Q: The target is a sporulation protein from Clostridia.

Target sequence: MSVSERFMTAMELPGDLSCKAPIITITGPSQVQIENYKSILSYTSEKLIVVTCQGRVILQGKNLEIFHYTTWEMEIKGQILSVMLERV

Starting minibinder: DNVVELDSGLRLSNSELVEMADALAEAARQGGSLADARENKGDSSALIALVAEFRNADPEHADFYDALLERIVKIRASFREMVAALEKALGLNQ

The two are predicted to dock like this:
Amino acid sequence: MSVSERFMTAMELPGDLSCKAPIITITGPSQVQIENYKSILSYTSEKLIVVTCQGRVILQGKNLEIFHYTTWEMEIKGQILSVMLERV
Amino acid sequence: DNVVELDSGLRLSNSELVEMADALAEAARQGGSLADARENKGDSSALIALVAEFRNADPEHADFYDALLERIVKIRASFREMVAALEKALGLNQ
């Protein structure tokens, strides 16, 4: 097996085998669910930044509130203005 | 009982953090007018952010901080449900 084939195989192994891909569910203009996150980096009424194994999830809005929280899932209510996925 | 120091220089034990969270949750449950409770403008969001900051600084005890965050969030949600039920029973939302 050549070095390039091993590199391609490693690239094709889901890097997410060592982590779970984040799942983001947007329900209308007022609710977002984030699953499989690692940590909250920043949380204010206007901005939520959540770290995942594949990058950061950045919510911007008004009156953002985490209304459900567990180790692997959170739900946010508020006026959702944008949801950005920042790959790392 | 672990003591955690943040980049800001603030030092708190896990027991102190739990006491602060319980005190804030109790205040949110007992305080404010129905309008204020409905809007949820209290310090509980700041407390959630603070506990998350401790979790980031002390990830070895993430299970403890996650349980605390879950509790803070649940108390706030339960308080809102009680306020909504009272408003409906009193006819304030008709």
């Amino acid at each position: 097996m050549s070095v390039s084939e091993r590199f391609m195989t490693a690239m094709e192994l889901p890097g997410d085998l060592s982590c779970k891909a984040p799942i983001i569910t947007i329900t209308g203009p007022s609710q977002v669910q984030i699953e499989n996150y690692k940590s909250i980096l920043s949380y204010t009424s206007e901005k939520l930044i959540v770290v995942t194994c594949q990058g950061r999830v950045i919510l911007q809005g008004k009156n953002l509130e985490i209304f459900h929280y567990t180790t692997w899932e959170m739900e946010i209510k508020g006026q959702i203005l944008s949801v950005m996925l920042e790959r790392v | 009982d672990n003591v955690v120091e943040l980049d800001s220089g603030l030092r708190l034990s896990n027991s102190e953090l739990v006491e602060m969270a319980d005190a804030l949750a109790e205040a949110a449950r007992q305080g404010g007018s129905l309008a204020d409770a409905r809007e949820n403008k209290g310090d509980s969001s700041a407390l959630i952010a603070l506990v998350a900051e401790f979790r980031n600084a002390d990830p070895e005890h993430a299970d403890f901080y996650d349980a605390l965050l879950e509790r803070i969030v649940k108390i706030r949600a339960s308080f809102r449900e009680m306020v909504a039920a009272l408003e409906k029973a009193l006819g304030l939302n008709q």

A: None of these binders has been made or tested; structures and binding effects alike are predictions.

Q: Is binding better after the binder swaps N56->W, D66->M, R76->N and R80->K, or not?

A: Not. It's predicted to be far worse. In the starting design, N56 on helix 2 hydrogen-bonds to the backbone of target I40. On helix 3, D66 hydrogen-bonds to target Y69 and T71, while R76 and R80 form salt bridges with target E65. The mutant has no reliable placement on the target, and no single swap can be blamed.

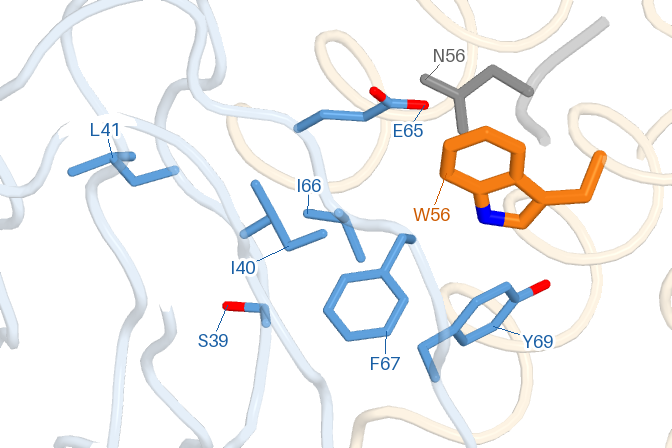
N56->W near target S39, I40 and L41, with the old side chain gray, the new one orange and target residues blue. These views use one predicted model apiece and draw its polar contacts as dashes; the text goes by what most predictions agree on, which may be fewer bonds.

Q: True or false: D66->S alone would boost the binder's affinity.

A: False; predicted affinity drops sharply. Binder D66 lies against target Y69 as well as hydrogen-bonding to it and T71, and with serine the binding mode becomes uncertain. Serine is shorter and uncharged, so it may be a poorer partner for those hydroxyl groups.

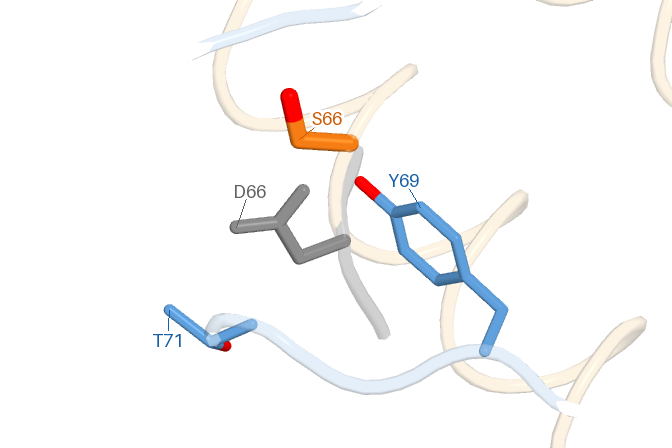
D66->S, overlaid on the parent's pose, beside target Y69 and T71.

Q: Is the S45->Q mutant worth pursuing for binding?

A: Yes, it's predicted to bind far better, and it becomes the parent. Binder position 45, on helix 2, touches target Y43 before and after, though the longer glutamine may fit the ring better. Elsewhere, binder K41 gains a salt bridge with target E65, binder E70 meets target Y69, and binder R80 meets target F67. Binder R76 loses its hydrogen bond to the backbone of target I66. The benefit may therefore come from the wider interface settling differently.

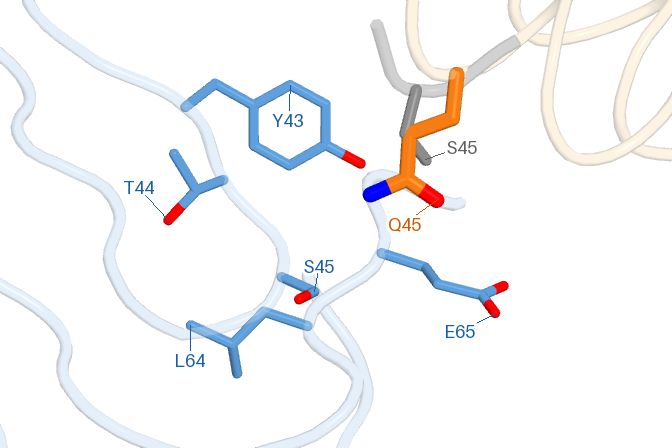
S45->Q on the binder, with target Y43, L64 and E65.

Q: Is N56->I with D66->I harmful or helpful to the complex?

A: Very harmful in the prediction, which finds no dependable bound arrangement. Isoleucine's side chain cannot make the hydrogen bonds from binder N56 to the target's I40 backbone, or from binder D66 to target Y69 and T71. Either loss could be responsible.

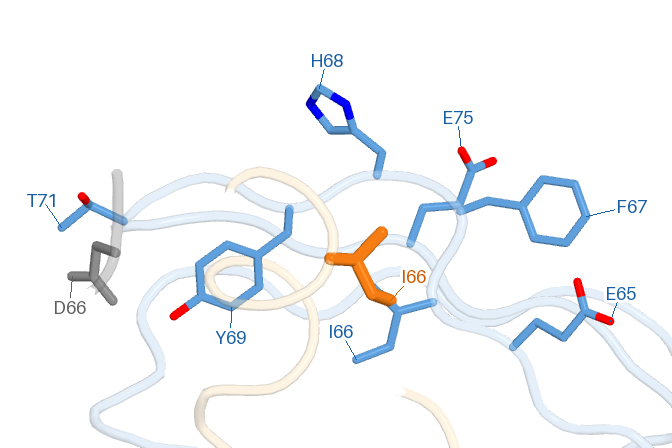
D66->I, superimposed on the parent's pose, near target H68, Y69 and T71.

Q: True or false: A49->S with R76->A would cost the binder some of its binding.

A: False; it gains predicted binding, and both swaps carry forward. Binder position 49 only grazes target Y43 as either residue. Alanine at 76 gives up the salt bridge to target E65, while binder Q45 trades its packing against target Y43 for a hydrogen bond to E65. With binder K41 and R80 already pairing with that glutamate, R76 may be redundant, but neither swap can be credited alone.

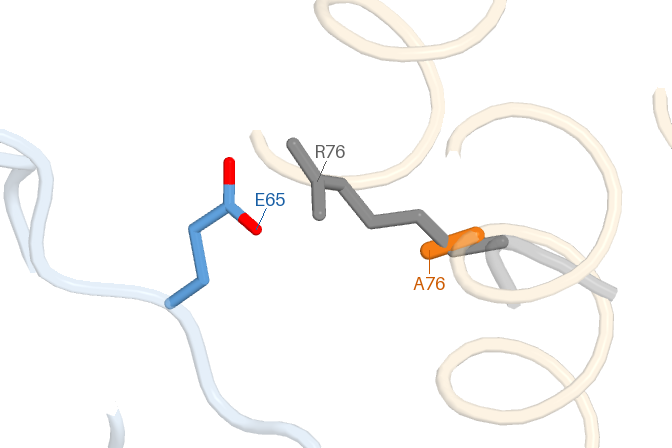
R76->A beside target E65.

Q: Is binding better after L69->G, or not?

A: Not. It's computed to be much worse. Binder L69, on helix 3, rests against the target's Y69, and the mutant has no convincing docked position. Glycine removes that hydrophobic side chain and also tends to loosen helices, so both effects may contribute.

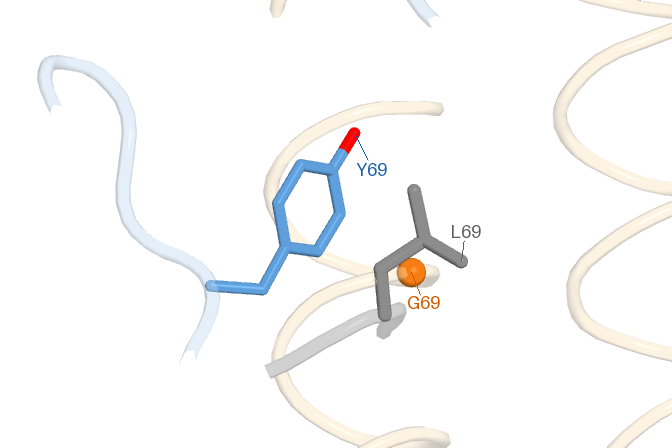
L69->G on the binder, next to the target's Y69.

Q: True or false: D66->E would boost the binder's affinity.

A: False; expected affinity falls a long way. The parent's D66 leans on target Y69 and hydrogen-bonds to it, whereas the mutant cannot be placed with any certainty. Glutamate keeps the charge and adds just a methylene, and the contacts don't explain so large a drop.

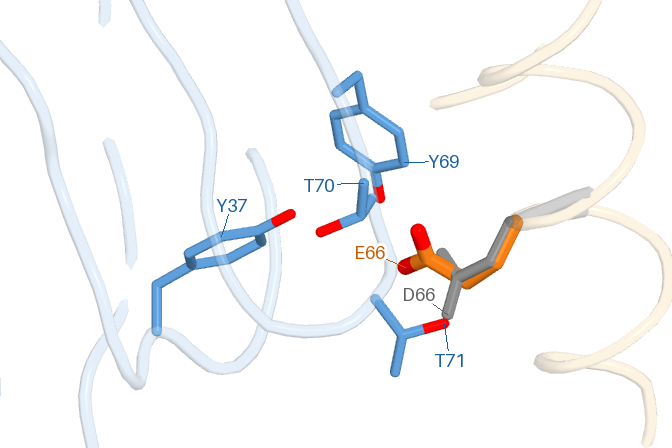
D66->E, laid onto the parent's pose, with target Y69, T70 and T71.

Q: Is the mutant with E70->M and R80->I worth pursuing?

A: No, its predicted binding is far worse, with no trustworthy complex. In the parent, E70 touches target Y69, while R80 pairs with target E65 and lies against target F67. Hydrophobic replacements could in principle still pack, but isoleucine cannot form the salt bridge. That is a plausible cause, though the swap at 70 may matter too.

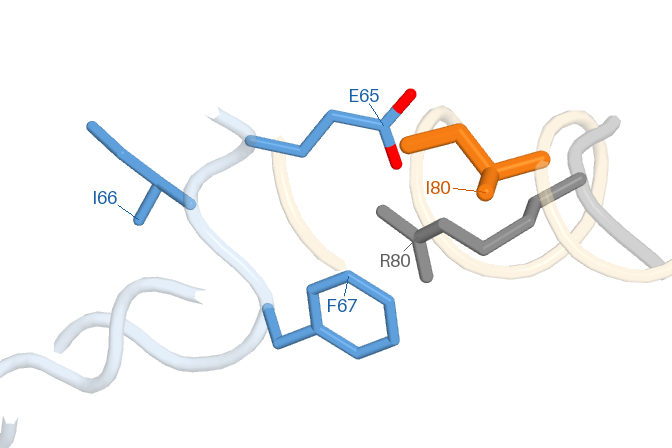
R80->I, overlaid on the parent's pose, near target E65, I66 and F67.

Q: Is D66->T with V73->L harmful or helpful?

A: Harmful, by a wide predicted margin. Binder V73 nestles against the target strand from I66 through Y69, and binder D66 hydrogen-bonds to that tyrosine. Leucine may be too large for the space, and threonine lacks the carboxylate. The mutant's placement is too uncertain to tell which matters.

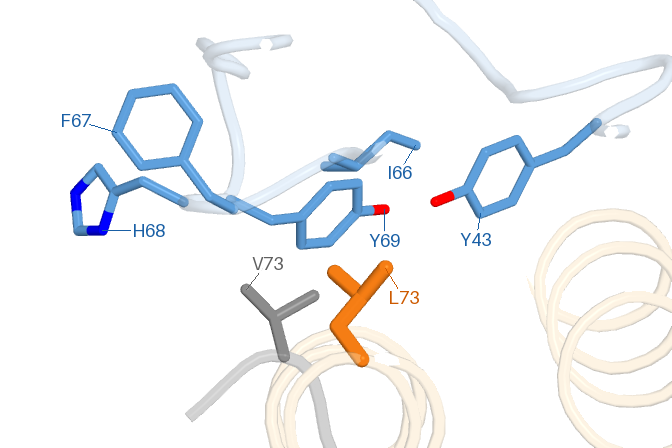
V73->L against target I66, F67, H68 and Y69.

Q: True or false: S44->T, D66->E, M82->K and V83->I together would cost the binder some binding.

A: False; predicted binding improves, and this mutant is the new parent. Binder E66 keeps aspartate's hydrogen bond and packing with target Y69. Binder positions 44, 82 and 83 make no lasting target contact before or after. On helix 2, N56 now also touches target L41 and hydrogen-bonds to its backbone, while R55 exchanges a hydrogen bond to the target's K38 backbone for contact with target S39.

Since D66->E alone does so poorly in the same parent, the accompanying swaps appear to change how it is tolerated, perhaps by adjusting the helices. The contacts don't show which is responsible.

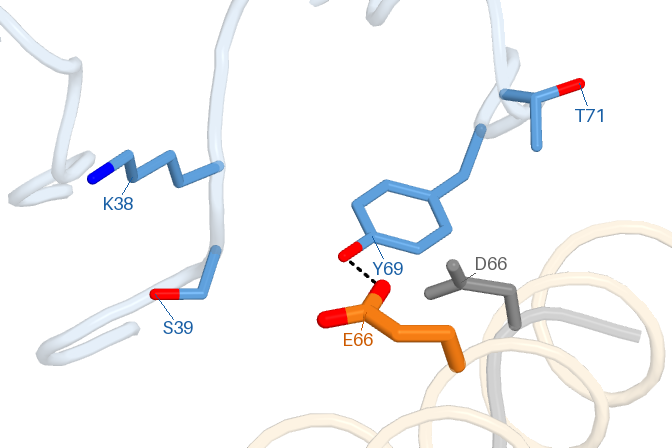
D66->E with target K38, S39, Y69 and T71.

Q: Is binding better after R55->L, or not?

A: Not. Modelled binding is far worse. Leucine still touches target S39, as the binder's arginine does, so the contacts leave this unexplained. Arginine's charge or reach may matter beyond that packing.

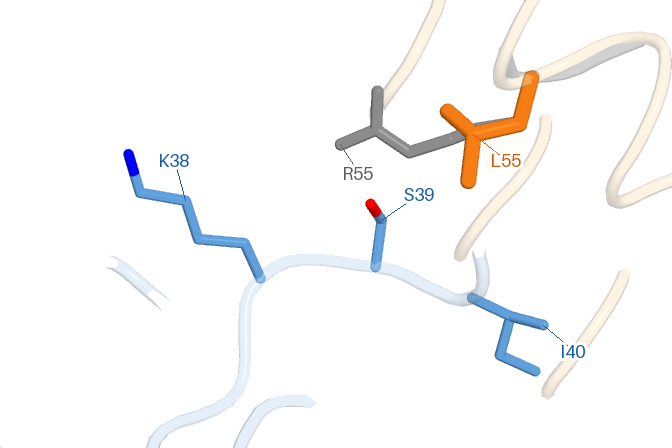
R55->L beside target K38, S39 and I40.

Q: True or false: N56->L with E70->Q would boost affinity.

A: False; predicted affinity goes down. Binder L56 still touches target L41 but loses the hydrogen bonds to the backbone of target I40 and L41. Binder Q70 keeps glutamate's contacts with target Y69 and T70. That points toward position 56, where an amide can satisfy a strand's exposed backbone and leucine cannot, although the swap isn't isolated.

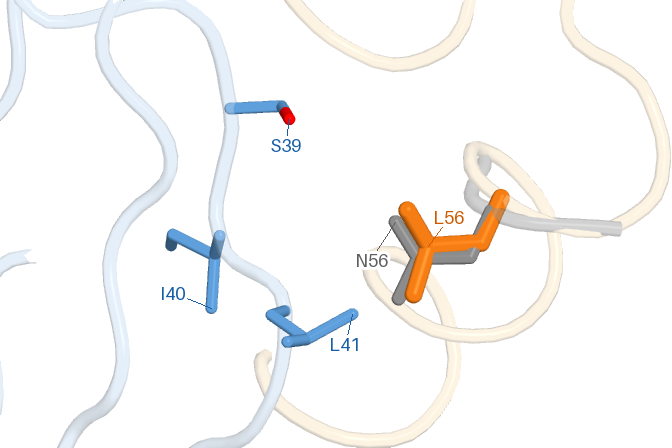
N56->L alongside target S39, I40 and L41.

Q: Is the mutant with Q45->F and E70->Q worth pursuing?

A: Not for binding; the prediction is about level, so the parent stays. In this parent, Q45 hydrogen-bonds to target Y43 and rests against target E65. Phenylalanine touches both without the hydrogen bond, and binder Q70 still meets target Y69 and T70. Binder N56 also loses its bond to the target's I40 backbone. Aromatic packing may offset those losses.

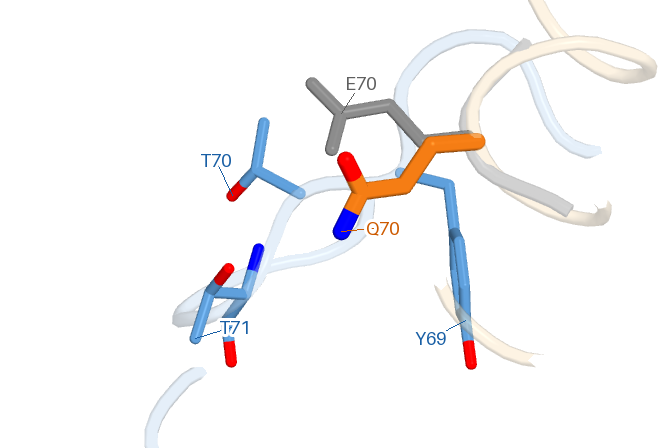
E70->Q on the binder, near target Y69, T70 and T71.

Q: Are K41->H, I48->Y, N56->M and E70->L harmful or helpful together?

A: Strongly harmful, as computed, and no clear binding mode emerges. Each alters a contact in the parent: K41 with target E65, I48 with target Y43, N56 with target I40 and L41, and E70 with target Y69 and T70. Lost polar bonds or crowding by the new tyrosine could each contribute.

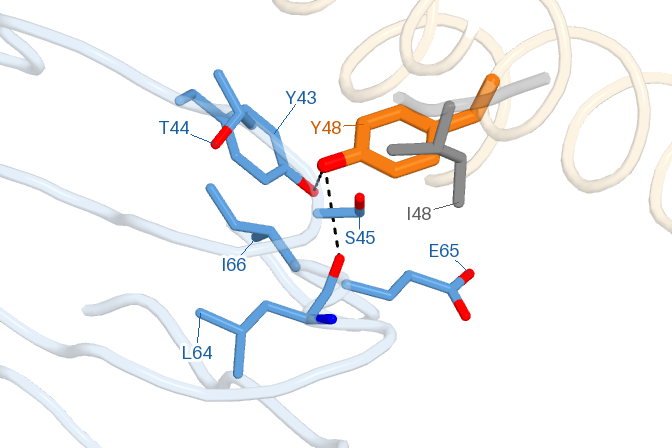
I48->Y near target Y43, E65 and I66.

Q: True or false: K41->G, S49->N, A52->L and R80->K would cost the binder some binding.

A: True, much of the predicted binding is lost, and the complex becomes ill-defined. In the parent, K41 and R80 pair with target E65, S49 now hydrogen-bonds to the backbone of target Y43, and A52 sits against target I40. Glycine removes a charged partner, and larger residues at 49 and 52 may hold helix 2 away, but their effects can't be separated.

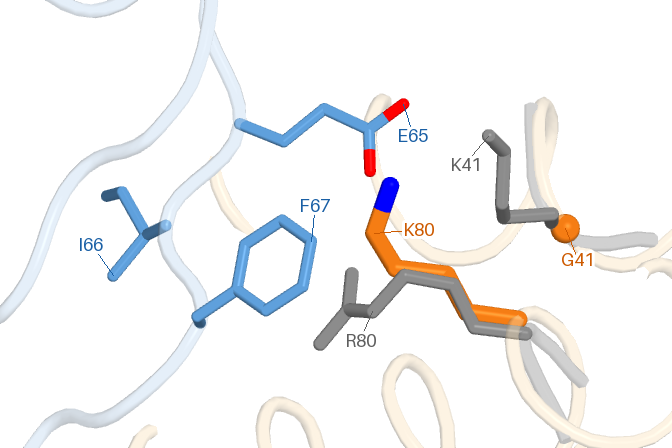
R80->K and K41->G, superimposed on the parent's pose, with target E65, I66 and F67.

Q: Is binding better after A23->G, D43->K, T44->S and Q45->H, or not?

A: Not. It's predicted to be much worse. Binder H45 preserves glutamine's hydrogen bond to target Y43 and its contact with target E65, and the other swapped positions have no consistent target contact. The contacts thus offer no explanation. Glycine in helix 1 or the charge reversal in helix 2 might unsettle the binder itself.

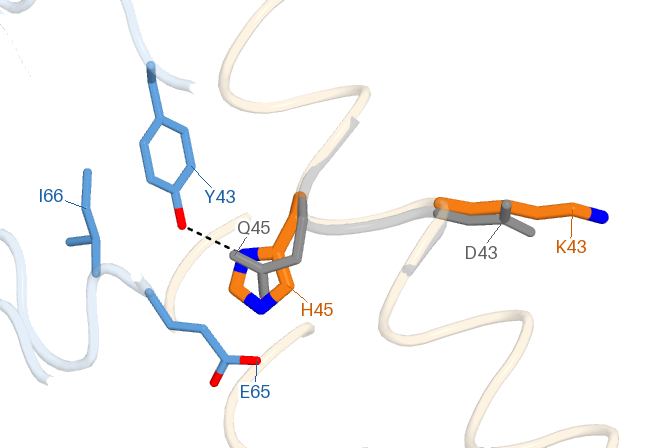
Q45->H and D43->K on the binder, with target Y43, E65 and I66.

Q: Which design comes out best overall?

A: The one carrying S44->T, S45->Q, A49->S, D66->E, R76->A, M82->K and V83->I. It is predicted to bind far better than the starting design, with a confidently modelled interface.

Final sequence: DNVVELDSGLRLSNSELVEMADALAEAARQGGSLADARENKGDTQALISLVAEFRNADPEHADFYEALLERIVKIAASFREKIAALEKALGLNQ

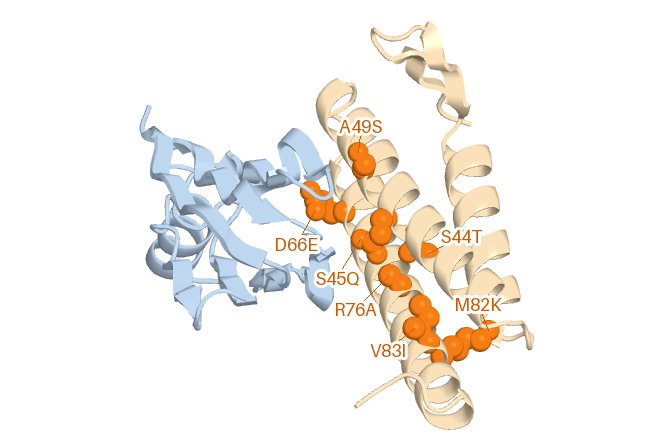
The whole final complex, with the target pale blue, the binder pale orange and side chains that differ from the start as orange spheres.

Q: What does this target want from a binder?

A: The predictions favor helices 2 and 3 lying against the target's strands, combining hydrogen bonds with close packing. On helix 2, they favor glutamine over serine at 45, beside target Y43 and E65, the only gain traced to a single swap. Phenylalanine there is tolerated alongside E70->Q. Binder S49 and N56 offer polar groups to the target's backbone, I48 and A52 cover target Y43 and I40, and arginine is strongly preferred to leucine at 55.

On helix 3, the favored design surrounds target Y69 with an acidic residue at 66, leucine at 69, glutamate or possibly glutamine at 70, and compact valine at 73. Positive side chains at binder 41 and 80 pair with target E65, while another at 76 appears dispensable.

The predictions argue against glycine at binder 69 and serine at 66. They also disfavor hydrophobic replacements at 56 or 66 and extra bulk at 48, 52 or 73, though that evidence comes only from combined swaps. Even the choice between aspartate and glutamate at 66 appears to depend on residues that make no lasting contact with the target.